Researcher: The binder covers a mostly helical surface of a peroxiredoxin, along with neighbouring loops and a little strand. It is an antibody Fv, with a heavy chain (HC) and a light chain (LC).

Target: MPNKLSMVVFSGTVDKLYPAAIMASGAVAMGMDVEIFLTFYGLDSFRQGQPQTNQKMDVNYAELAPMLAQLMKEKNVPSWYDMLLQAKSMGNVKVHACAMTLDLMGMKKEHLDPIVDDVVGVGEFVSNAKEGEITLFL

Starting design: VH: QVQLVQSGAEVKKPGASVKVSCKAFGYKKNPLFMHWVRQAPGQGLEWVGWINPGREKENYAQKFQGRVTMTRDTSISTAYMELSRLRSDDTAVYYCARPGDDFWGLFQFVYWGQGTMVTVSS VL: DIQMTQSPSSVSASVGDRVTIACRASQSFVLYNNWYQQRPGKAPQLLIYAKSQLPSGVPSRFSGSGSGTDFTLTINSLQPEDFATYYCQQVGSKTSTFGGGTKLEIK

Co-folded model of the target and the binder:
């Protein structure tokens, strides 16, 4: 059984992207492979330019977003994107774009941030995730 | 609690090799993503490199390329650093160090081994 | 590899003083900066991570700041246990470099 963490990233808000990056880093530290499947709003958050500028917050926490942004700036918290890039450079972390979502949004892989490795279908992702130890939906 | 325990002091001649071990405790399955840092007597800290426990993926400081090899044995929760073609200026305390459990990044050395003195003399 | 310049190399101070230690990276692509304290005969201990974050158990008199290539560690109201050597650590995407160290001695 492959020692693997699989994550479906559905939400494109930073309150979900930070835990995704943290879990990827933790999995790398445990010697696990990481596969990330970007779908819907998660995929949209990886369009070129978005990882660097995205400040979207879950609507249930929207009124707290300015305070959280200020605290993260004051505490010099690394960006979720930088954390994910580091995890990817130091471990086997693959970022997959959902083919169906790209078709739905009229997009191609070249419209996405370079951190995205390839385009896969849901069936391929689920088959690969079934072989792993941990699957999370964010 | 989390603990890193290193092998004992070594005395080597120039040209030999040394292999230092670092055994991790604290969890049923210990994280073995491991960094190595050395400190020559009276000198500062010098980062040597890291190893990913699940992959043949590692990175060494440029100074050590070609002379250092990092390995691990997950079945006994142990990481290793081997330094070859030893020179007198390799005399140092060698530490293993690993990231903290919050995983804000992989370079926050929260846990350190006690250090292993390696002395290179003729 | 990234070069680090840490200053001063040593400082003498009294209990209760404020001490500031500086660290400069040779290149601007530093992901984050950490600080370590090393007491004589002991392994280093993480003091500050991600420029300004204090690990659990580190006293609030320690603070870090900085941006770009310039970082500082400040110790407010020095205590006897603070006499040690301090190292900055610059972190890139997959490499790291330590500064040369600053020895803090009791006056």
């Amino acid at each position: 059984m492959p020692n693997k963490l699989s994550m479906v990233v559905f939400s494109g808000t930073v309150d979900k992207l930070y835990p995704a990056a943290i879990m990827a880093s933790g999995a790398v530290a445990m010697g696990m492979d990481v596969e990330i499947f970007l779908t819907f709003y998660g995929l949209d958050s990886f369009r070129q330019g978005q990882p660097q500028t995205n400040q979207k917050m879950d609507v249930n926490y929207a009124e707290l977003a300015p305070m959280l942004a200020q605290l993260m700036k004051e505490k010099n918290v690394p960006s979720w994107y930088d954390m994910l890039l580091q995890a990817k450079s130091m471990g086997n972390v693959k970022v997959h774009a959902c083919a169906m979502t790209l078709d739905l949004m009229g997009m191609k892989k070249e419209h996405l941030d370079p951190i995205v490795d390839d385009v896969v279908g849901v069936g391929e992702f689920v088959s690969n995730a079934k072989e792993g130890e941990i699957t999370l939906f964010l | 609690q989390v603990q890193l325990v290193q092998s004992g002091a070594e005395v080597k001649k120039p040209g030999a090799s040394v292999k230092v071990s670092c055994k991790a405790f604290g969890y049923k399955k210990n994280p073995l993503f491991m960094h190595w840092v050395r400190q020559a007597p009276g000198q500062g800290l010098e980062w040597v490199g890291w190893i990913n426990p699940g992959r043949e993926k590692e990175n060494y400081a440029q100074k050590f390329q070609g002379r250092v090899t990092m390995t691990r044995d997950t079945s006994i929760s142990t990481a290793y650093m081997e330094l070859s073609r030893l020179r007198s200026d390799d005399t140092a305390v060698y530490y293993c160090a690993r990231p903290g459990d919050d995983f804000w990044g992989l370079f926050q050395f929260v846990y350190w081994g006690q250090g292993t003195m390696v002395t290179v003399s003729s | 590899d990234i070069q680090m310049t840490q200053s001063p190399s040593s400082v003498s101070a009294s209990v209760g003083d404020r001490v500031t230690i500086a660290c400069r990276a040779s290149q601007s692509f530093v992901l984050y900066n950490n600080w370590y304290q090393q007491r004589p005969g002991k392994a280093p201990q993480l003091l500050i991570y991600a420029k300004s974050q204090l690990p659990s158990g580190v006293p609030s008199r320690f603070s870090g700041s900085g941006s770009g290539t310039d970082f500082t560690l400040t110790i407010n109201s020095l205590q006897p246990e603070d006499f040690a050597t301090y190292y900055c650590q610059q972190v890139g995407s997959k490499t790291s470099t330590f500064g040369g160290g600053t020895k803090l001695e009791i006056k």

Modeller: Every structure and outcome here comes from prediction, with no binding measurements behind it. Numbering is sequential along each chain rather than by an antibody scheme. Binder residues are marked HC or LC; all others are the target's. Each candidate is compared with the reference, the best design so far.

Researcher: What does HC W50Y do? That tryptophan rests against Met90.

Modeller: It is predicted to be very harmful. No reliable pose emerges, so there are no contacts to interpret. Perhaps the broad indole fills space beside Met90 that a smaller side chain cannot.

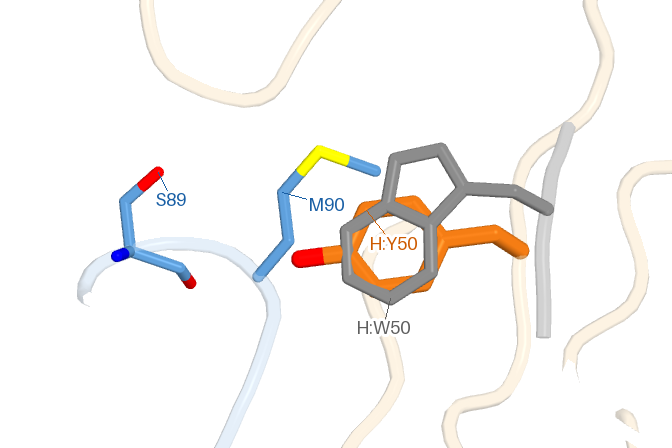
HC W50Y near Ser89 and Met90, with the old side chain gray, the new one orange and target residues blue. Throughout, dashed lines are the polar contacts of just the one model drawn; the text goes by what most predictions agree on, which may be fewer bonds.

Researcher: And HC L106Y with LC K51A? The leucine, in CDR-H3, touches Val28, Ala29 and Met90; the lysine hydrogen-bonds to Asn76.

Modeller: The pair is predicted to be helpful, and both edits enter the reference. The tyrosine keeps the leucine's partners, reaches Gln86 and Ala87, and hydrogen-bonds to the Ser25 backbone, while the alanine only grazes Asn76. Fuller packing across the helices may explain the gain, though neither edit is isolated.

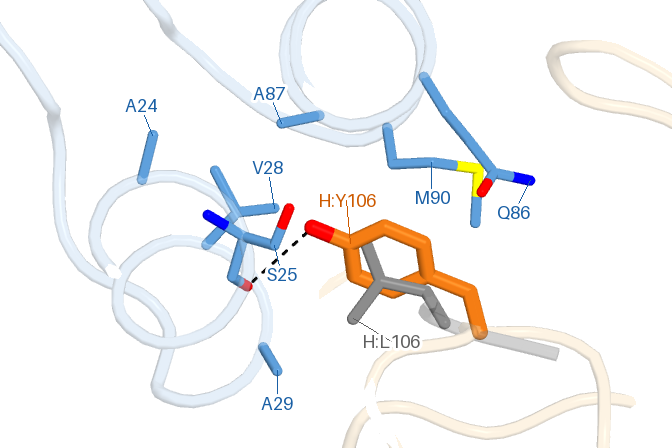
HC L106Y among Ser25, Val28, Ala29, Gln86, Ala87 and Met90.

Researcher: What about LC Q53Y with LC K94Y? The glutamine bonds to the Glu74 backbone and lies against Lys75; the lysine brushes Ser89 and Met90.

Modeller: Together they are predicted to be harmful. LC Tyr94 meets Ser89, but LC Tyr53 hardly reaches Val77. LC Ala50 and LC Ser52 lose their hydrogen bonds to Asn76, a plausible source of the cost.

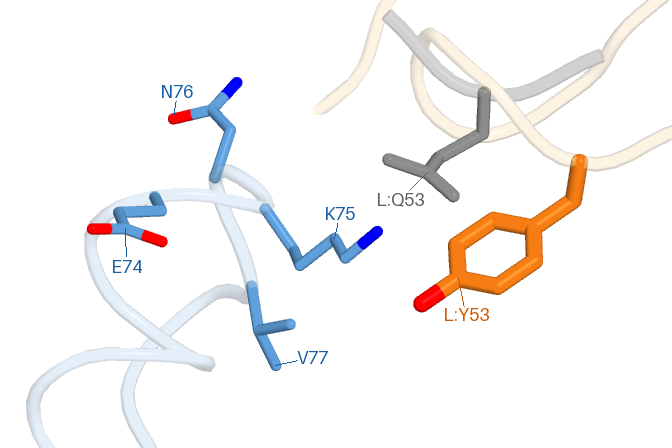
LC Q53Y beside Glu74, Lys75, Asn76 and Val77.

Researcher: Take HC G54Q with HC Y106S. The glycine skims Gly31, and the tyrosine spans the helices from Ser25 to Met90.

Modeller: This candidate is predicted to be severely harmful, and its placement becomes uncertain. Serine would presumably leave the ring's space empty, but the glutamine may share the blame.

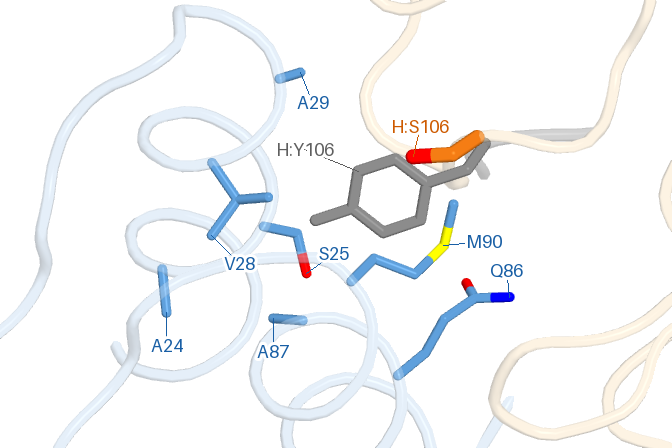
HC Y106S with Ser25, Val28, Gln86 and Met90.

Researcher: How do HC W50I and HC N52V fare? The tryptophan contacts Met90, and the asparagine hydrogen-bonds to that residue's backbone.

Modeller: They are predicted to be harmful. Both replacements touch Met90, but valine's side chain cannot hydrogen-bond, and HC Lys57 lets go of Gly91. Hydrophobic contact alone seems insufficient here.

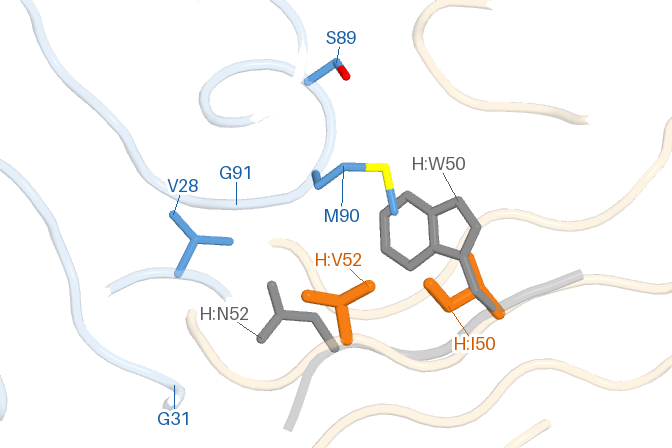
HC W50I and HC N52V around Ser89, Met90 and Gly91.

Researcher: And LC S93N, in CDR-L3? The serine makes only faint contact with Gln86, Ser89 and Met90.

Modeller: That edit is predicted to be helpful and joins the reference. The asparagine hydrogen-bonds with Gln86 and Ser89, and HC Trp104 picks up Met83. Its longer amide side chain probably reaches polar groups that serine engages poorly.

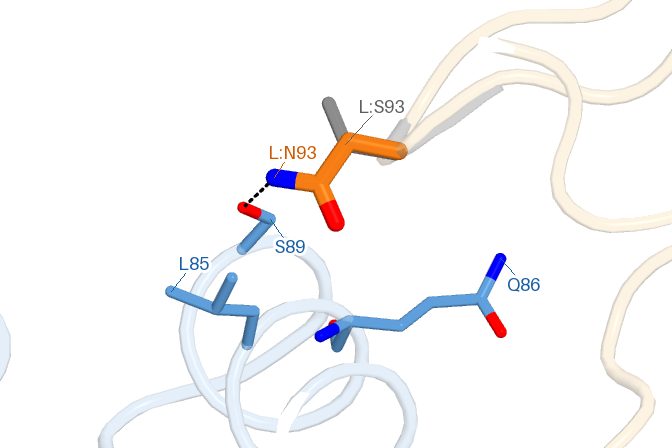
LC S93N beside Leu85, Gln86 and Ser89.

Researcher: What happens with HC G54V, where the CDR-H2 glycine just reaches Gly31?

Modeller: Valine is predicted to be harmful. It settles against Gly31, but HC Arg55 loses its packing against Asp33. The loop may need glycine's small size or backbone freedom.

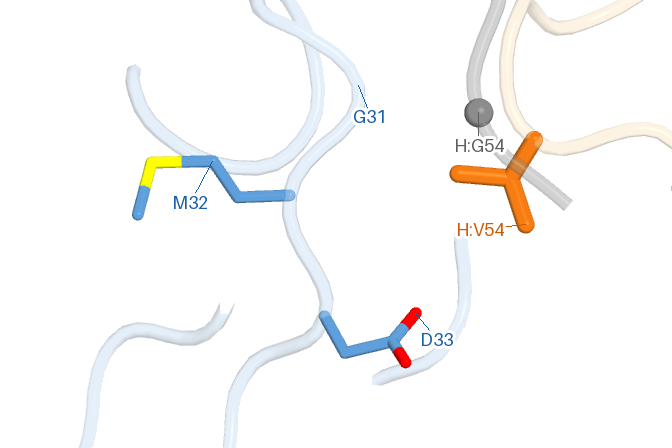
HC G54V near Gly31, Met32 and Asp33.

Researcher: LC Lys94 now lies against Ser89. What of LC K94L?

Modeller: It is predicted to be very harmful. Leucine still touches Ser89, while LC Leu31 loses Asp82. Those contacts do not explain so large an effect.

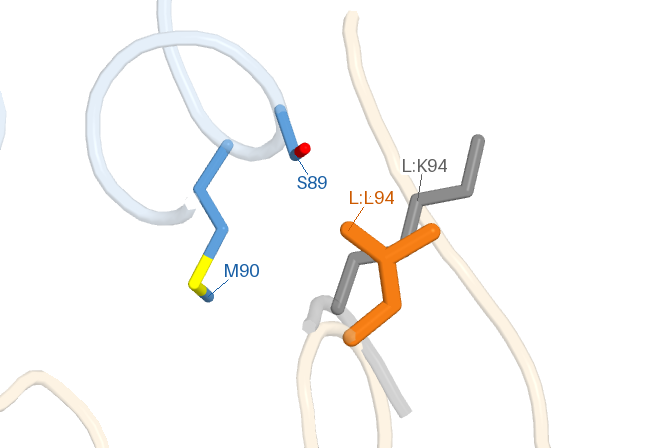
LC K94L beside Ser89 and Met90.

Researcher: Consider HC P31V with HC Y106F. The proline grazes Met30; the tyrosine lies across the helices and bonds to the Ser25 backbone.

Modeller: The combination is predicted to be harmless but no improvement, so the reference stands. Valine meets Met30, and phenylalanine keeps the ring's packing without the hydrogen bond. That suggests the ring matters more than the hydroxyl, unless the valine compensates.

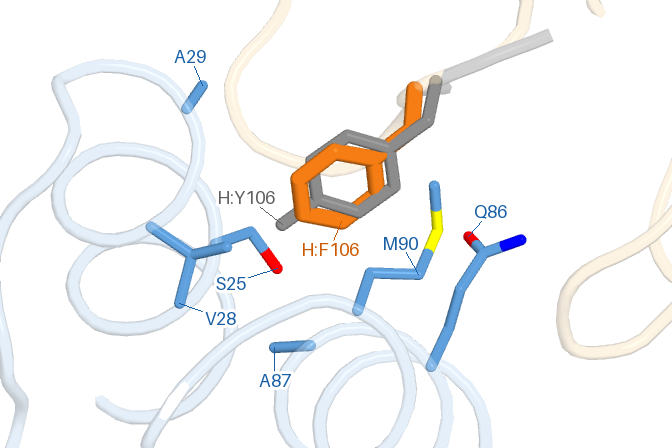
HC Y106F among Ser25, Val28, Ala29, Gln86, Ala87 and Met90.

Researcher: And HC G54E with LC N93E? The glycine brushes Gly31, and the asparagine bonds with Gln86 and Ser89.

Modeller: These are predicted to be harmful. HC Glu54 contacts Gly31. LC Glu93 retains bonds to both partners but loses the one to Gln86's backbone, probably because a carboxylate cannot donate as an amide does. Replacing the glycine could also account for the result.

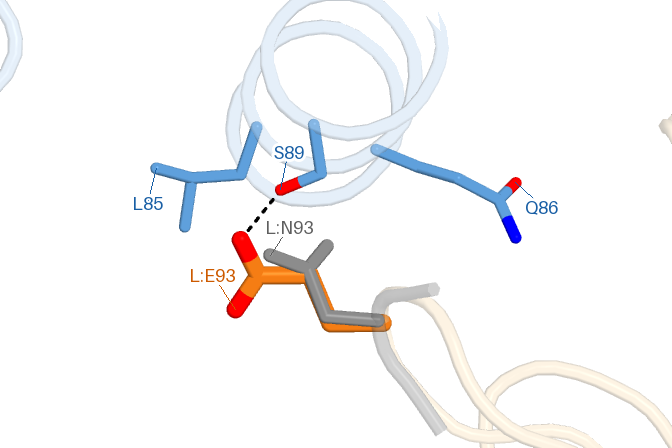
LC N93E near Leu85, Gln86 and Ser89.

Researcher: HC Arg55 forms a salt bridge with Asp33. How does HC R55N compare?

Modeller: It is predicted to be harmless, about level with the reference, and is not kept. Asparagine scarcely reaches Asp33 and Asn92, while HC Phe103 gains Ile22. The salt bridge appears dispensable.

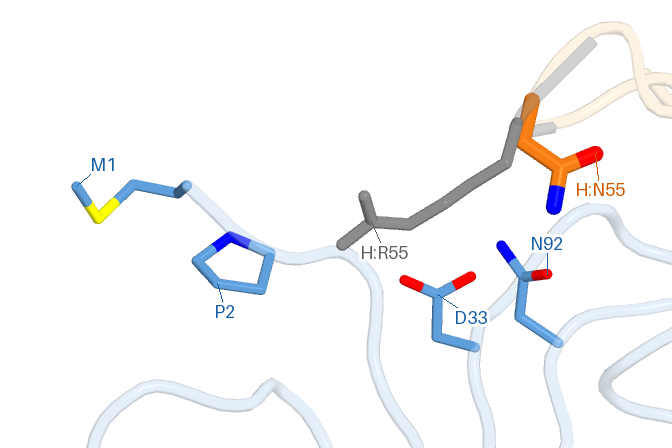
HC R55N with Asp33 and Asn92.

Researcher: What about HC P53V with LC Q53Y? The proline lightly touches Ala29, Met30 and Gly31; the glutamine rests on Lys75.

Modeller: This pairing is predicted to be strongly harmful. Valine finds no lasting contact, and tyrosine only skims Lys75 and Val77. Contacts shift across both chains, with losses at Gly91, Met83 and Asn76. Proline's rigidity may help shape CDR-H2, but its share is unresolved.

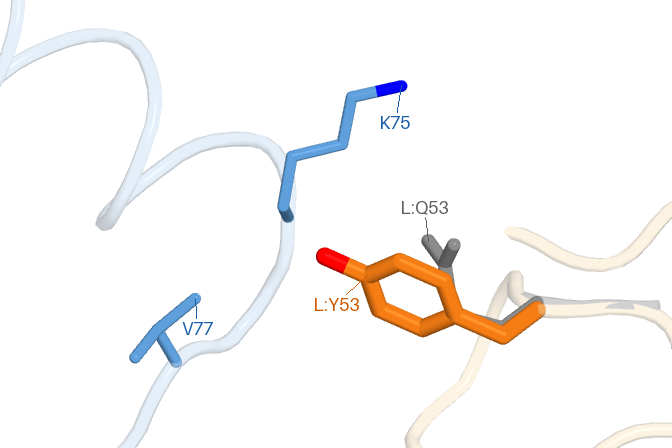
LC Q53Y near Lys75 and Val77, with the old binder laid onto the new pose.

Researcher: And HC N30T with HC L32G, in CDR-H1? The asparagine lies against Met30; the leucine has no consistent target partner.

Modeller: They are predicted to be helpful, and the reference takes both. Threonine just grazes Met30 and glycine Ala29, while HC Pro53 settles onto Gly31. HC Trp104 loses Met83, and the LC Asn93 backbone releases Gln86. The loops may sit more comfortably, but the contacts offer no clear explanation.

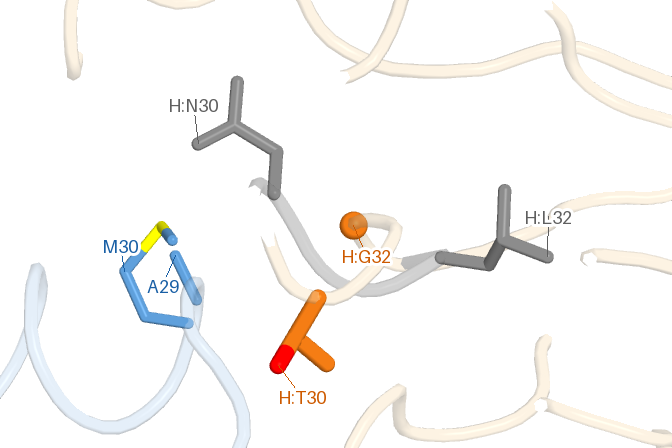
HC N30T and HC L32G beside Ala29 and Met30.

Researcher: What does LC Q53Y do alone? The glutamine now only brushes Glu74 and Lys75.

Modeller: By itself it is predicted to be harmful. Tyrosine packs against Lys75, yet LC Ala50 and LC Ser52 lose their bonds to Asn76. Every candidate with this edit loses hydrogen bonding there, suggesting that the bulky ring displaces CDR-L2.

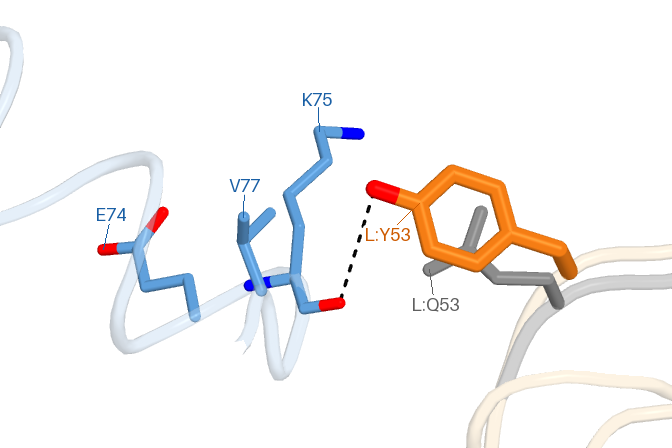
LC Q53Y with Glu74, Lys75 and Val77.

Researcher: And its neighbour, LC S52I? That serine hydrogen-bonds to Asn76.

Modeller: Isoleucine is predicted to be harmful. It leans on Lys75 instead, and that packing apparently does not repay the loss of the hydroxyl's bond.

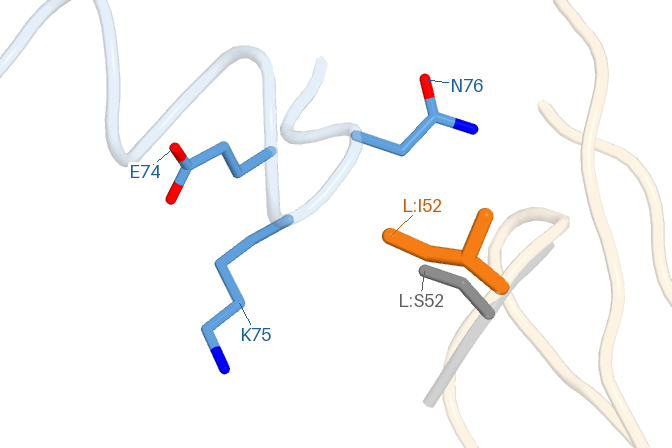
LC S52I beside Glu74, Lys75 and Asn76.

Researcher: HC Glu56 has no stable contact with the target. What about HC E56G?

Modeller: It is predicted to be harmless, with no gain, so the reference is unchanged. Glycine makes no lasting contact either, which fits a position contributing little to the interface.

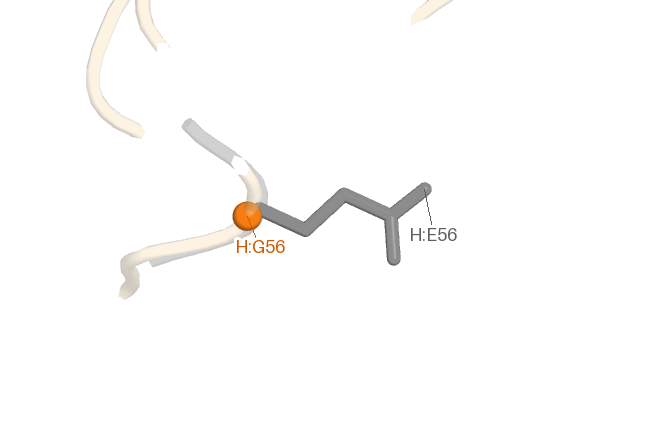
HC E56G, with no target residue close enough to draw.

Researcher: How about HC G54A with LC Y32L? The glycine skims Gly31, and the CDR-L1 tyrosine rests on Pro78.

Modeller: That candidate is predicted to be harmful. Alanine still hardly touches Gly31, and leucine only brushes Asn76 and Pro78. Aromatic rings often stack well on proline, so losing that may matter, as may losing the glycine.

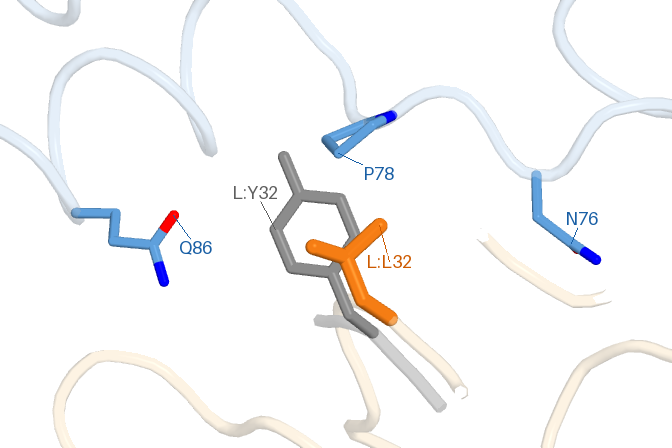
LC Y32L near Asn76, Pro78 and Gln86.

Researcher: Which design is best overall?

Modeller: The one carrying HC N30T, HC L32G, HC L106Y, LC K51A and LC S93N. It is predicted to be far better than the start, with a confidently modelled interface.

Its sequence: VH: QVQLVQSGAEVKKPGASVKVSCKAFGYKKTPGFMHWVRQAPGQGLEWVGWINPGREKENYAQKFQGRVTMTRDTSISTAYMELSRLRSDDTAVYYCARPGDDFWGYFQFVYWGQGTMVTVSS VL: DIQMTQSPSSVSASVGDRVTIACRASQSFVLYNNWYQQRPGKAPQLLIYAASQLPSGVPSRFSGSGSGTDFTLTINSLQPEDFATYYCQQVGNKTSTFGGGTKLEIK

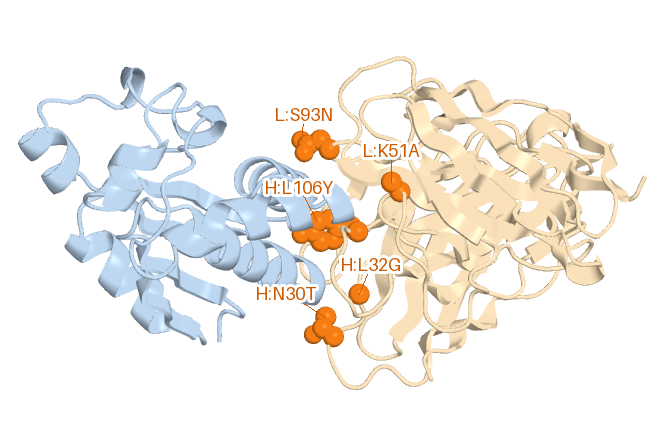
The whole final complex, with the target pale blue, the binder pale orange and side chains that differ from the start as orange spheres.

Researcher: So what does this target want from a binder?

Modeller: The predictions favor aromatic side chains over the hydrophobic patch of Val28, Ala29 and Met90. HC Phe33, HC Trp50, HC Tyr106 and HC Phe107 all meet Met90, and phenylalanine appears acceptable at HC 106. Around that core they favor compact hydrogen-bonding residues: HC Asn52 for the Met90 backbone, LC Asn93 for Gln86 and Ser89, and LC Ser52 for Asn76. They also favor keeping HC Gly54 and LC Lys94, and having HC Thr30 and HC Gly32 together, whereas the charges at HC 55 and HC 56 each seem optional.

They disfavor shrinking HC Trp50, putting tyrosine at LC 53, and trading the surrounding hydrogen bonds for hydrophobic bulk, even when the new side chain finds something to pack against.